Scientist: The target is a DUF86 domain-containing protein from Halorubrum, possibly just one domain of it. Its site is mostly helical, and the design facing it is a 75-residue minibinder with three helices.

Target sequence: MSLQSAYREDLRELVAALDDRGIFRPGEREAWDEGIEQADDMSELMMTGEALHAAMVDREGVDEVVSEHTEERTQAFV

Starting binder: MLSEEREEALEFLEERLRVLKDPDAPVSPEYLRRVEEMKAEAAEAARRRSGWWEFLAARLSGLAERLRERRRRRR

Backbone model:
Amino acid sequence: MSLQSAYREDLRELVAALDDRGIFRPGEREAWDEGIEQADDMSELMMTGEALHAAMVDREGVDEVVSEHTEERTQAFV
Amino acid sequence: MLSEEREEALEFLEERLRVLKDPDAPVSPEYLRRVEEMKAEAAEAARRRSGWWEFLAARLSGLAERLRERRRRRR
Repeated sequence: MSLQSAYREDLRELVAALDDRGIFRPGEREAWDEGIEQADDMSELMMTGEALHAAMVDREGVDEVVSEHTEERTQAFV
Repeated sequence: MLSEEREEALEFLEERLRVLKDPDAPVSPEYLRRVEEMKAEAAEAARRRSGWWEFLAARLSGLAERLRERRRRRR
């Protein structure tokens, strides 16, 4: 699995985790999924990831989801 | 053994987590510079591909501004 593919899957999993916790408004999960799919290279994926975090930063519960997700991803990279 | 690319990705993810969890943590100049680069790239893409890229550029712009404010408060 390429680094690009791993990061794309990481973002899809993060979006799913945010959705599971009820953080997204209607339609937002689908918009983020579409943006992740449309990213053509690693740079665009990283931009999408940072934009996602920026969009979510002030919503209740986001830091817990991101912490759990990032910790899991870091362990997978060991 | 991790590749150089993988190590860079891990470092970037860890910095992002630090930025989100601790509003008092220092923001590295390298991370702020990378976010500024992403902002510029997204703005350029938005001029060609509008819609989603305009949304993306706006979010990165906000992030860059917040990170600049965090560094300013550290002085």

How do they meet?

Colleague: Binder helix 1 lies along target residues including L3, Y7, E50 and H53. Helix 2 covers the target's M46 and M47 and reaches its acidic D40 and E44, while helix 3 rests on its W32, M47 and A51. All the structures and outcomes here are computed predictions, untested by experiment.

Scientist: For the first trial, characterise the binding outcome of the binder swap R16→V.

Colleague: Binding is predicted to be impaired. R16, in helix 1, hydrogen-bonds to target Y7 and H53 and forms a salt bridge with target E50. Valine has neither the reach nor the polar groups for that, and the variant has no reliable placement on the target.

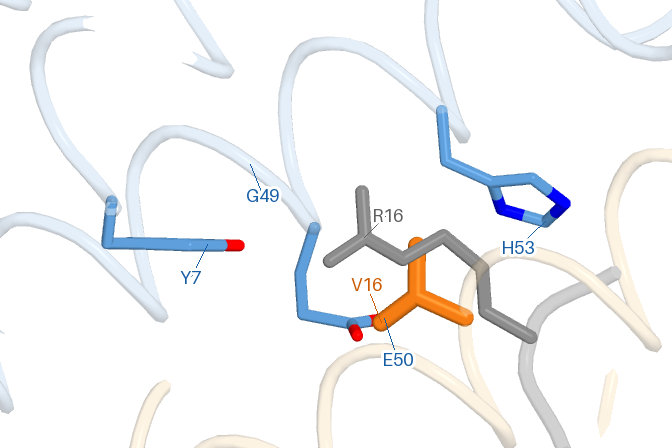
R16→V near target Y7, E50 and H53, with the old side chain gray, the new one orange and target residues blue. Each close-up shows one of several predicted models, with close polar atoms joined by dashes; the discussion ignores those that don't recur across predictions.

Scientist: Is the L56→P variant worse at binding than the starting design?

Colleague: Yes, it is predicted to be worse. L56 sits against target A51, and with proline the binding arrangement becomes uncertain. Proline lacks the backbone hydrogen that a helix uses for bonding, so it probably distorts helix 3.

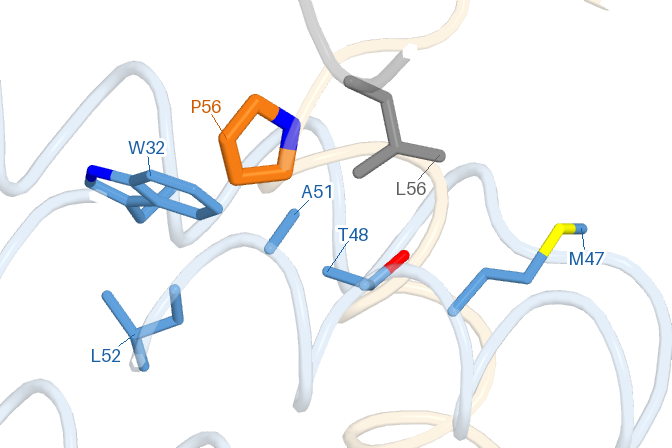
L56→P, overlaid on the earlier pose, near target W32, T48 and A51.

Scientist: Relative to the start, would R6→E/V19→L be expected to raise or lower binding?

Colleague: Raise it, most likely, making this the best design so far. Both swaps are in helix 1. Position 6 trades a hydrogen bond to the backbone of target F77 for packing against target L3, while position 19 has no lasting contact either way. Binder A9, L10 and L13 gain contacts with target M46, L3 and Y7 respectively, though contacts with target T74 and S67 go. The helix may seat better, but neither swap can be credited alone.

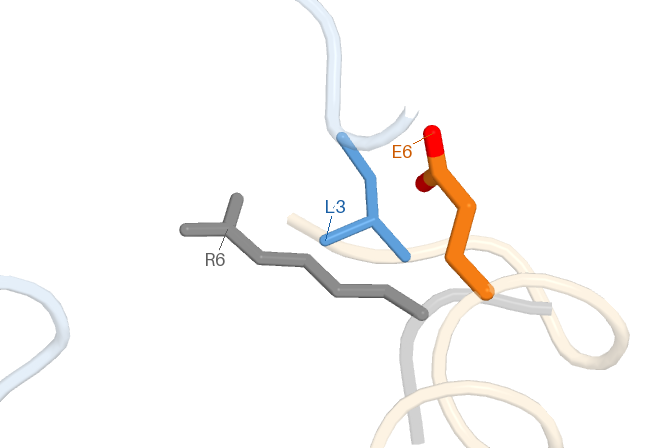
R6→E beside target L3, with the old binder overlaid on the new pose.

Scientist: With those carried forward, assess whether A9→Y/R59→S damages binding.

Colleague: It does; predicted binding suffers. In helix 1, tyrosine reaches target L3, Y7 and F77, but binder L10 loses target L3, and binder L13 and R16 lose their links to target Y7. The ring may crowd out its neighbours. In helix 3, serine keeps target A51 but gives up A55, so either swap could be responsible.

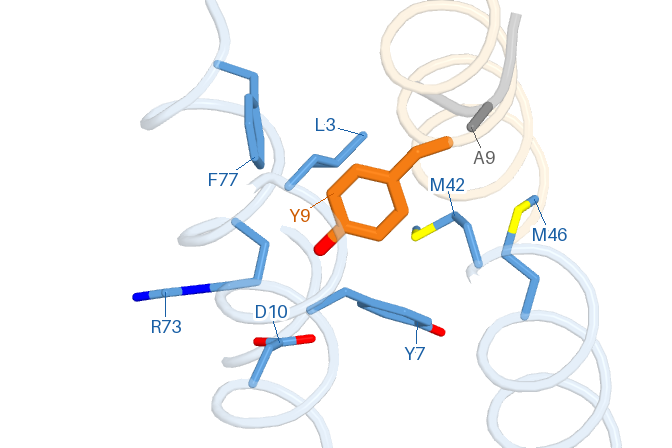
A9→Y among target L3, Y7, M42, M46 and F77.

Scientist: Would R16→M/R66→V bind weaker than the best design so far, or stronger?

Colleague: Far weaker, by prediction, with no dependable pose. Methionine is long but cannot replace arginine's salt bridge to target E50 or its hydrogen bonds to target Y7 and the G49 backbone. R66, in helix 3, only grazes target A54 and V57, so position 16 is the likelier cause, though this trial doesn't separate them.

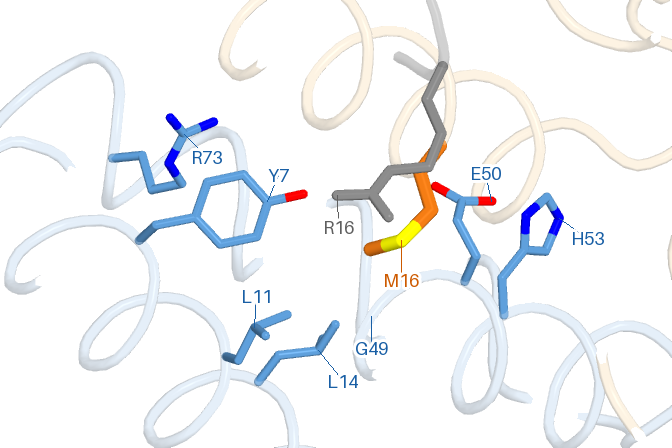
R16→M near target Y7, G49, E50 and H53.

Scientist: What is the net effect on binding of W53→F?

Colleague: A large predicted loss. W53, in helix 3, lies against target E44 and M47, and the phenylalanine variant cannot be placed with confidence. In this version of the binder, that patch may depend on tryptophan's broad ring.

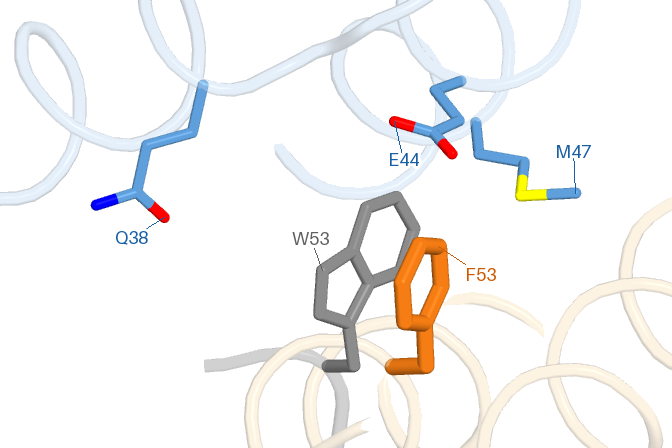
W53→F near target Q38, E44 and M47.

Scientist: Characterise the binding outcome of R16→E.

Colleague: Impaired binding is expected. Glutamate finds a hydrogen bond to target H53 and a salt bridge to target R73, but puts a negative charge beside target E50, arginine's former partner. That repulsion and the lost bond to target Y7 probably outweigh the gains.

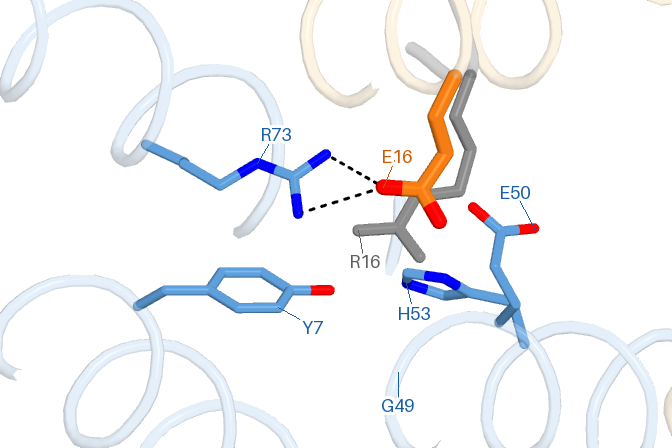
R16→E near target Y7, E50, H53 and R73.

Scientist: Is F12→D worse at binding than the best design so far?

Colleague: Yes, far worse in the predictions, and no convincing pose emerges. F12, in helix 1, covers target M46 and E50. Aspartate removes a nonpolar surface suited to methionine and would bring another acid toward that glutamate, both plausible costs.

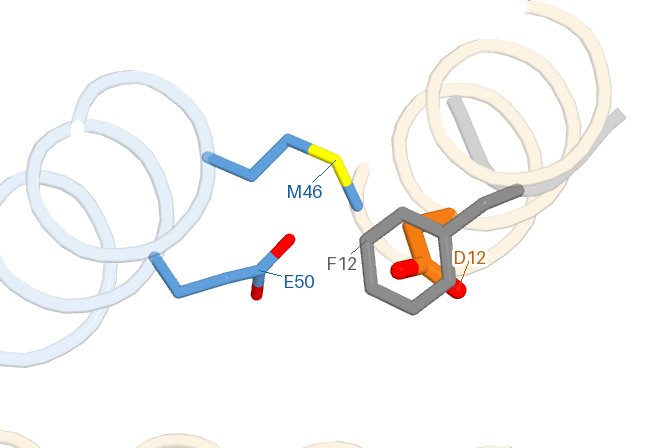
F12→D beside target M46 and E50.

Scientist: Would W53→Y be expected to raise or lower binding?

Colleague: Lower it, most likely, and by a lot. The binder's position is again unresolved. Tyrosine adds a hydroxyl to phenylalanine's ring, but here that apparently cannot replace tryptophan's coverage of target E44 and M47.

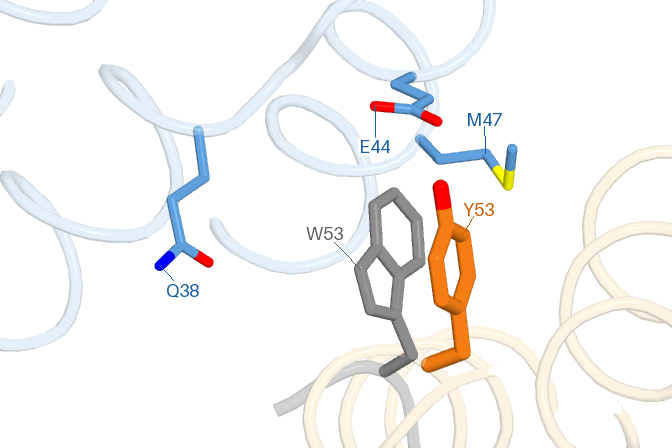
W53→Y near target Q38, E44 and M47.

Scientist: Assess whether E7→R damages binding.

Colleague: It doesn't; predicted binding improves, and the swap is kept. Neither residue at this helix 1 position touches the target consistently, so contacts don't explain the gain. A more positive binder might suit this acidic target, but that is conjecture.

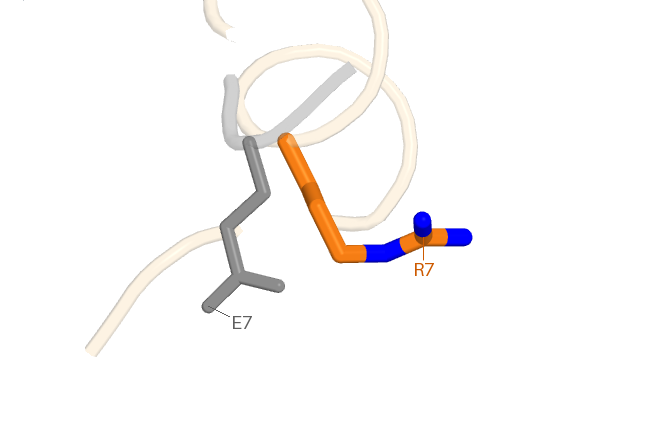
E7→R, with no target residue close enough to draw.

Scientist: Would the A45→L variant bind weaker or stronger?

Colleague: Stronger, the predictions say, so it is carried forward too. Alanine in helix 2 makes no stable contact, whereas leucine reaches target E44. Binder R49 also gains a hydrogen bond to the backbone of target Q38, and binder L56 meets target T48. The longer side chain seems to fill a gap and settle its surroundings.

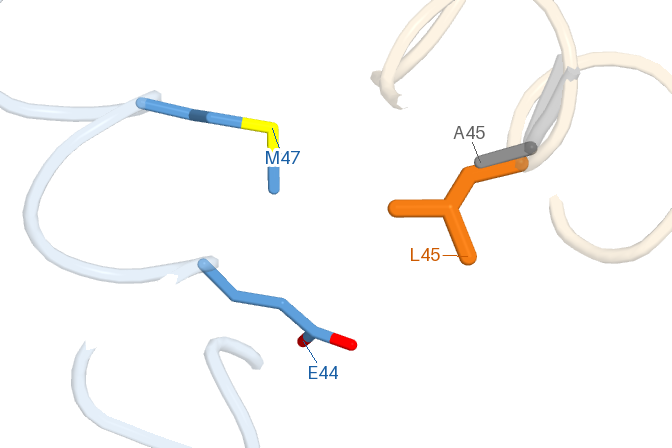
A45→L beside target E44 and M47.

Scientist: What is the net effect when this updated design receives W53→F?

Colleague: Essentially no net effect is predicted, so W53 stays. Phenylalanine now keeps the contacts with target E44 and M47. Binder A42, L45 and L56 close in on that methionine, though binder L60 loses target A51. This swap was very costly before R7 and L45 arrived; plausibly L45 now shares the job of covering the patch.

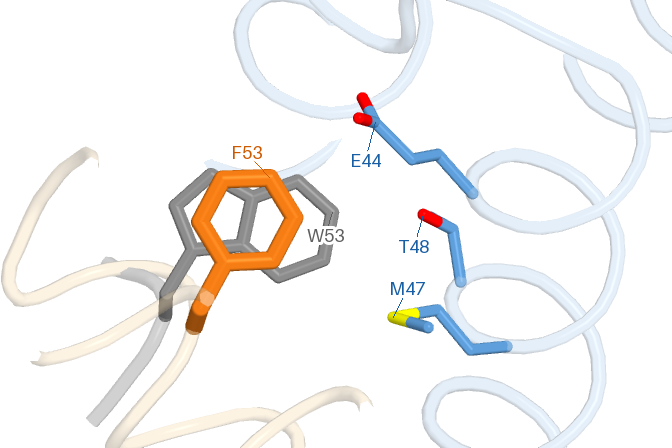
W53→F near target E44, M47 and T48.

Scientist: Characterise the binding outcome of A42→W.

Colleague: Modelled binding is impaired. A42, in helix 2, just brushes target M47. Tryptophan presses against target M47 and E50, but the binder shifts, and its M38 loses target M46, M47 and E50. The ring appears to displace packing that was already useful.

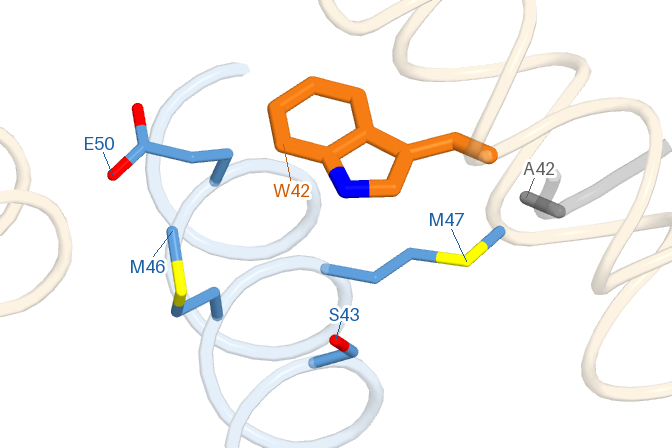
A42→W near target S43, M46, M47 and E50.

Scientist: Is A9→V/L13→H worse at binding than the best design so far?

Colleague: Yes, it is expected to be worse. In helix 1, valine trades target M42 for Y7, and histidine adds a hydrogen bond to that tyrosine, where leucine only packed. Meanwhile binder R16 loses its own bond to target Y7, and binder L10 loses target L3. The new contacts may compete with better ones, though the swaps' shares are unknown.

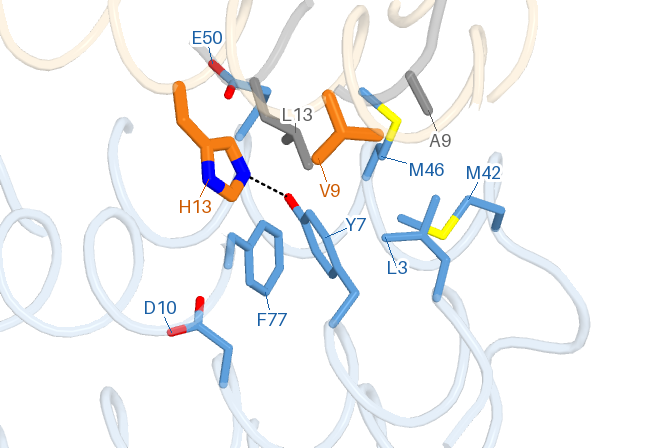
A9→V/L13→H near target L3, Y7, M42 and M46.

Scientist: Would E6→R/L45→A be expected to raise or lower binding?

Colleague: Lower it sharply, most likely. Both swaps restore starting residues. Arginine regains the backbone of target F77 and still touches target L3, but alanine lets go of target E44, and binder L56 loses target T48. That fits the earlier benefit of L45, although position 6 may contribute.

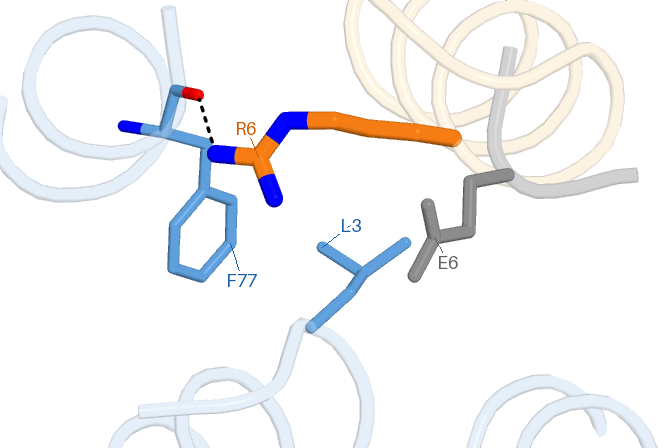
E6→R beside target L3 and F77.

Scientist: Assess whether L45→N/L63→K damages binding.

Colleague: It does; computed binding falls. Lysine in helix 3 forms a salt bridge with target E50, which L63 hardly reached, but the polar asparagine only skims target E44 and M47. Perhaps an added charge pair cannot repay the lost packing, though the lysine could carry its own cost.

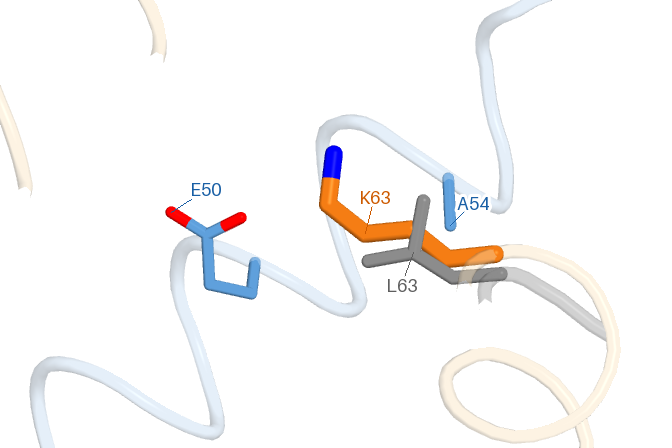
L63→K near target E50 and A54.

Scientist: Would G51→P/R74→S bind weaker or stronger?

Colleague: Stronger, according to the predictions, and both swaps are kept. Neither helix 3 position has a persistent target contact before or after, so the interface offers no explanation. Proline is often tolerated near the start of a helix and might stiffen it there, but its effect can't be separated from the serine's.

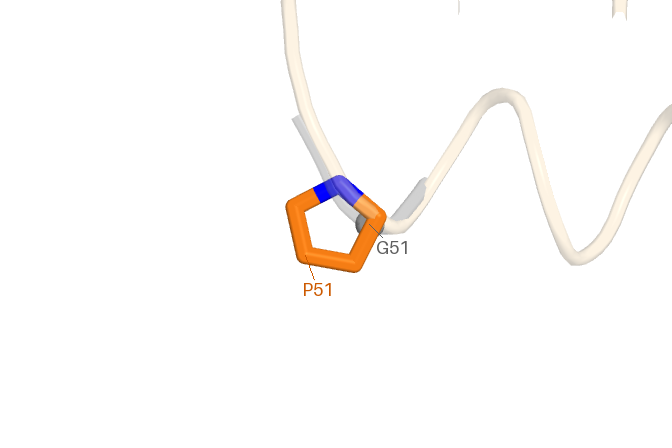
G51→P, with no target residue near enough to show.

Scientist: What is the net effect of then making A9→L/F12→V?

Colleague: A net loss in predicted binding. Valine still meets target M46 and E50, with a smaller side chain. Leucine reaches target L3, Y7 and F77, and helix 1 gains contacts with target T74. However, binder L10 loses target L3, and binder L13 and R16 lose their links to target Y7. Tyrosine at position 9 came with the same losses, which suggests crowding, though neither was tried alone.

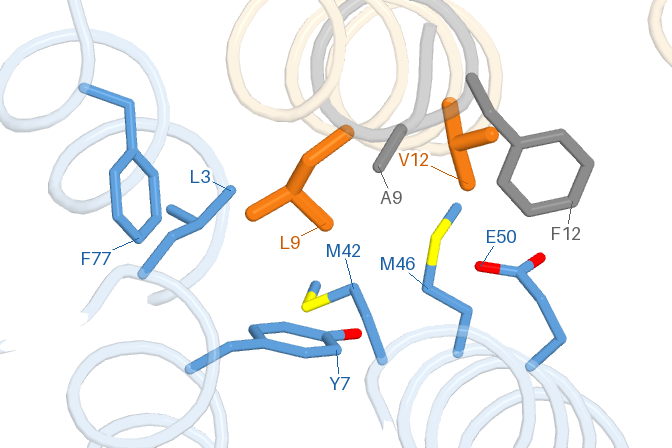
A9→L/F12→V near target L3, Y7, M46, E50 and F77.

Scientist: Characterise the binding outcome of Y31→R/R66→W.

Colleague: Binding is predicted to be severely impaired. In helix 2, arginine replaces tyrosine's hydrogen bond to target E50 with a salt bridge, while tryptophan in helix 3 finds no regular partner. Binder R16 stops packing against target E50 and bonding to Y7, and binder A9 loses target M46, despite new helix 1 contacts with target E71 and F77. The arginines may compete, but either swap could be at fault.

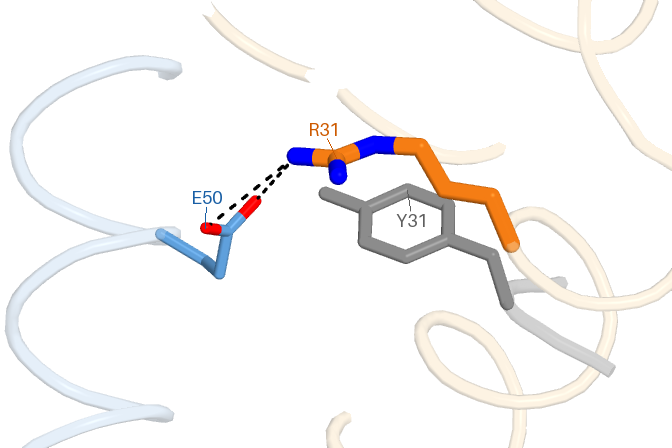
Y31→R beside target E50.

Scientist: Which design is best overall?

Colleague: The one carrying R6→E/E7→R/V19→L/A45→L/G51→P/R74→S. It is predicted to bind far better than the start, with a confidently modelled interface.

Final binder: MLSEEEREALEFLEERLRLLKDPDAPVSPEYLRRVEEMKAEAAELARRRSPWWEFLAARLSGLAERLRERRRRSR

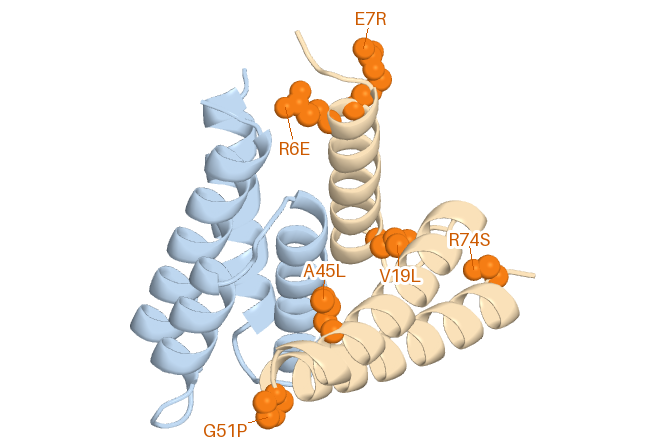
The final complex, with the target pale blue, the binder pale orange and side chains that differ from the start as orange spheres.

Scientist: So what does this target want from a binder?

Colleague: The predictions favor nonpolar cover over target M46 and M47, with well-placed polar partners for the nearby acids. At binder position 16 they favor arginine, which pairs with target E50 while bonding to Y7. Around it, binder F12 and M38 supply packing, and binder Y31 hydrogen-bonds to target E50.

At target E44, they favor leucine at binder position 45 and tryptophan at 53, with phenylalanine comparable only once R7 and L45 are present. Binder R49 pairs with target D40 and E44, and binder W52, F55 and L56 cover target W32, although of these only L56 was varied. Some gains, such as E7→R, come without direct contact.

They argue against acids at binder positions 12 and 16, a nonpolar residue at 16, proline at 56 and a bulky ring at 42. Position 9 is probably best left small, though that evidence comes from paired swaps. Throughout, the predictions favor filling gaps while preserving the existing contacts around target Y7, M47 and E50.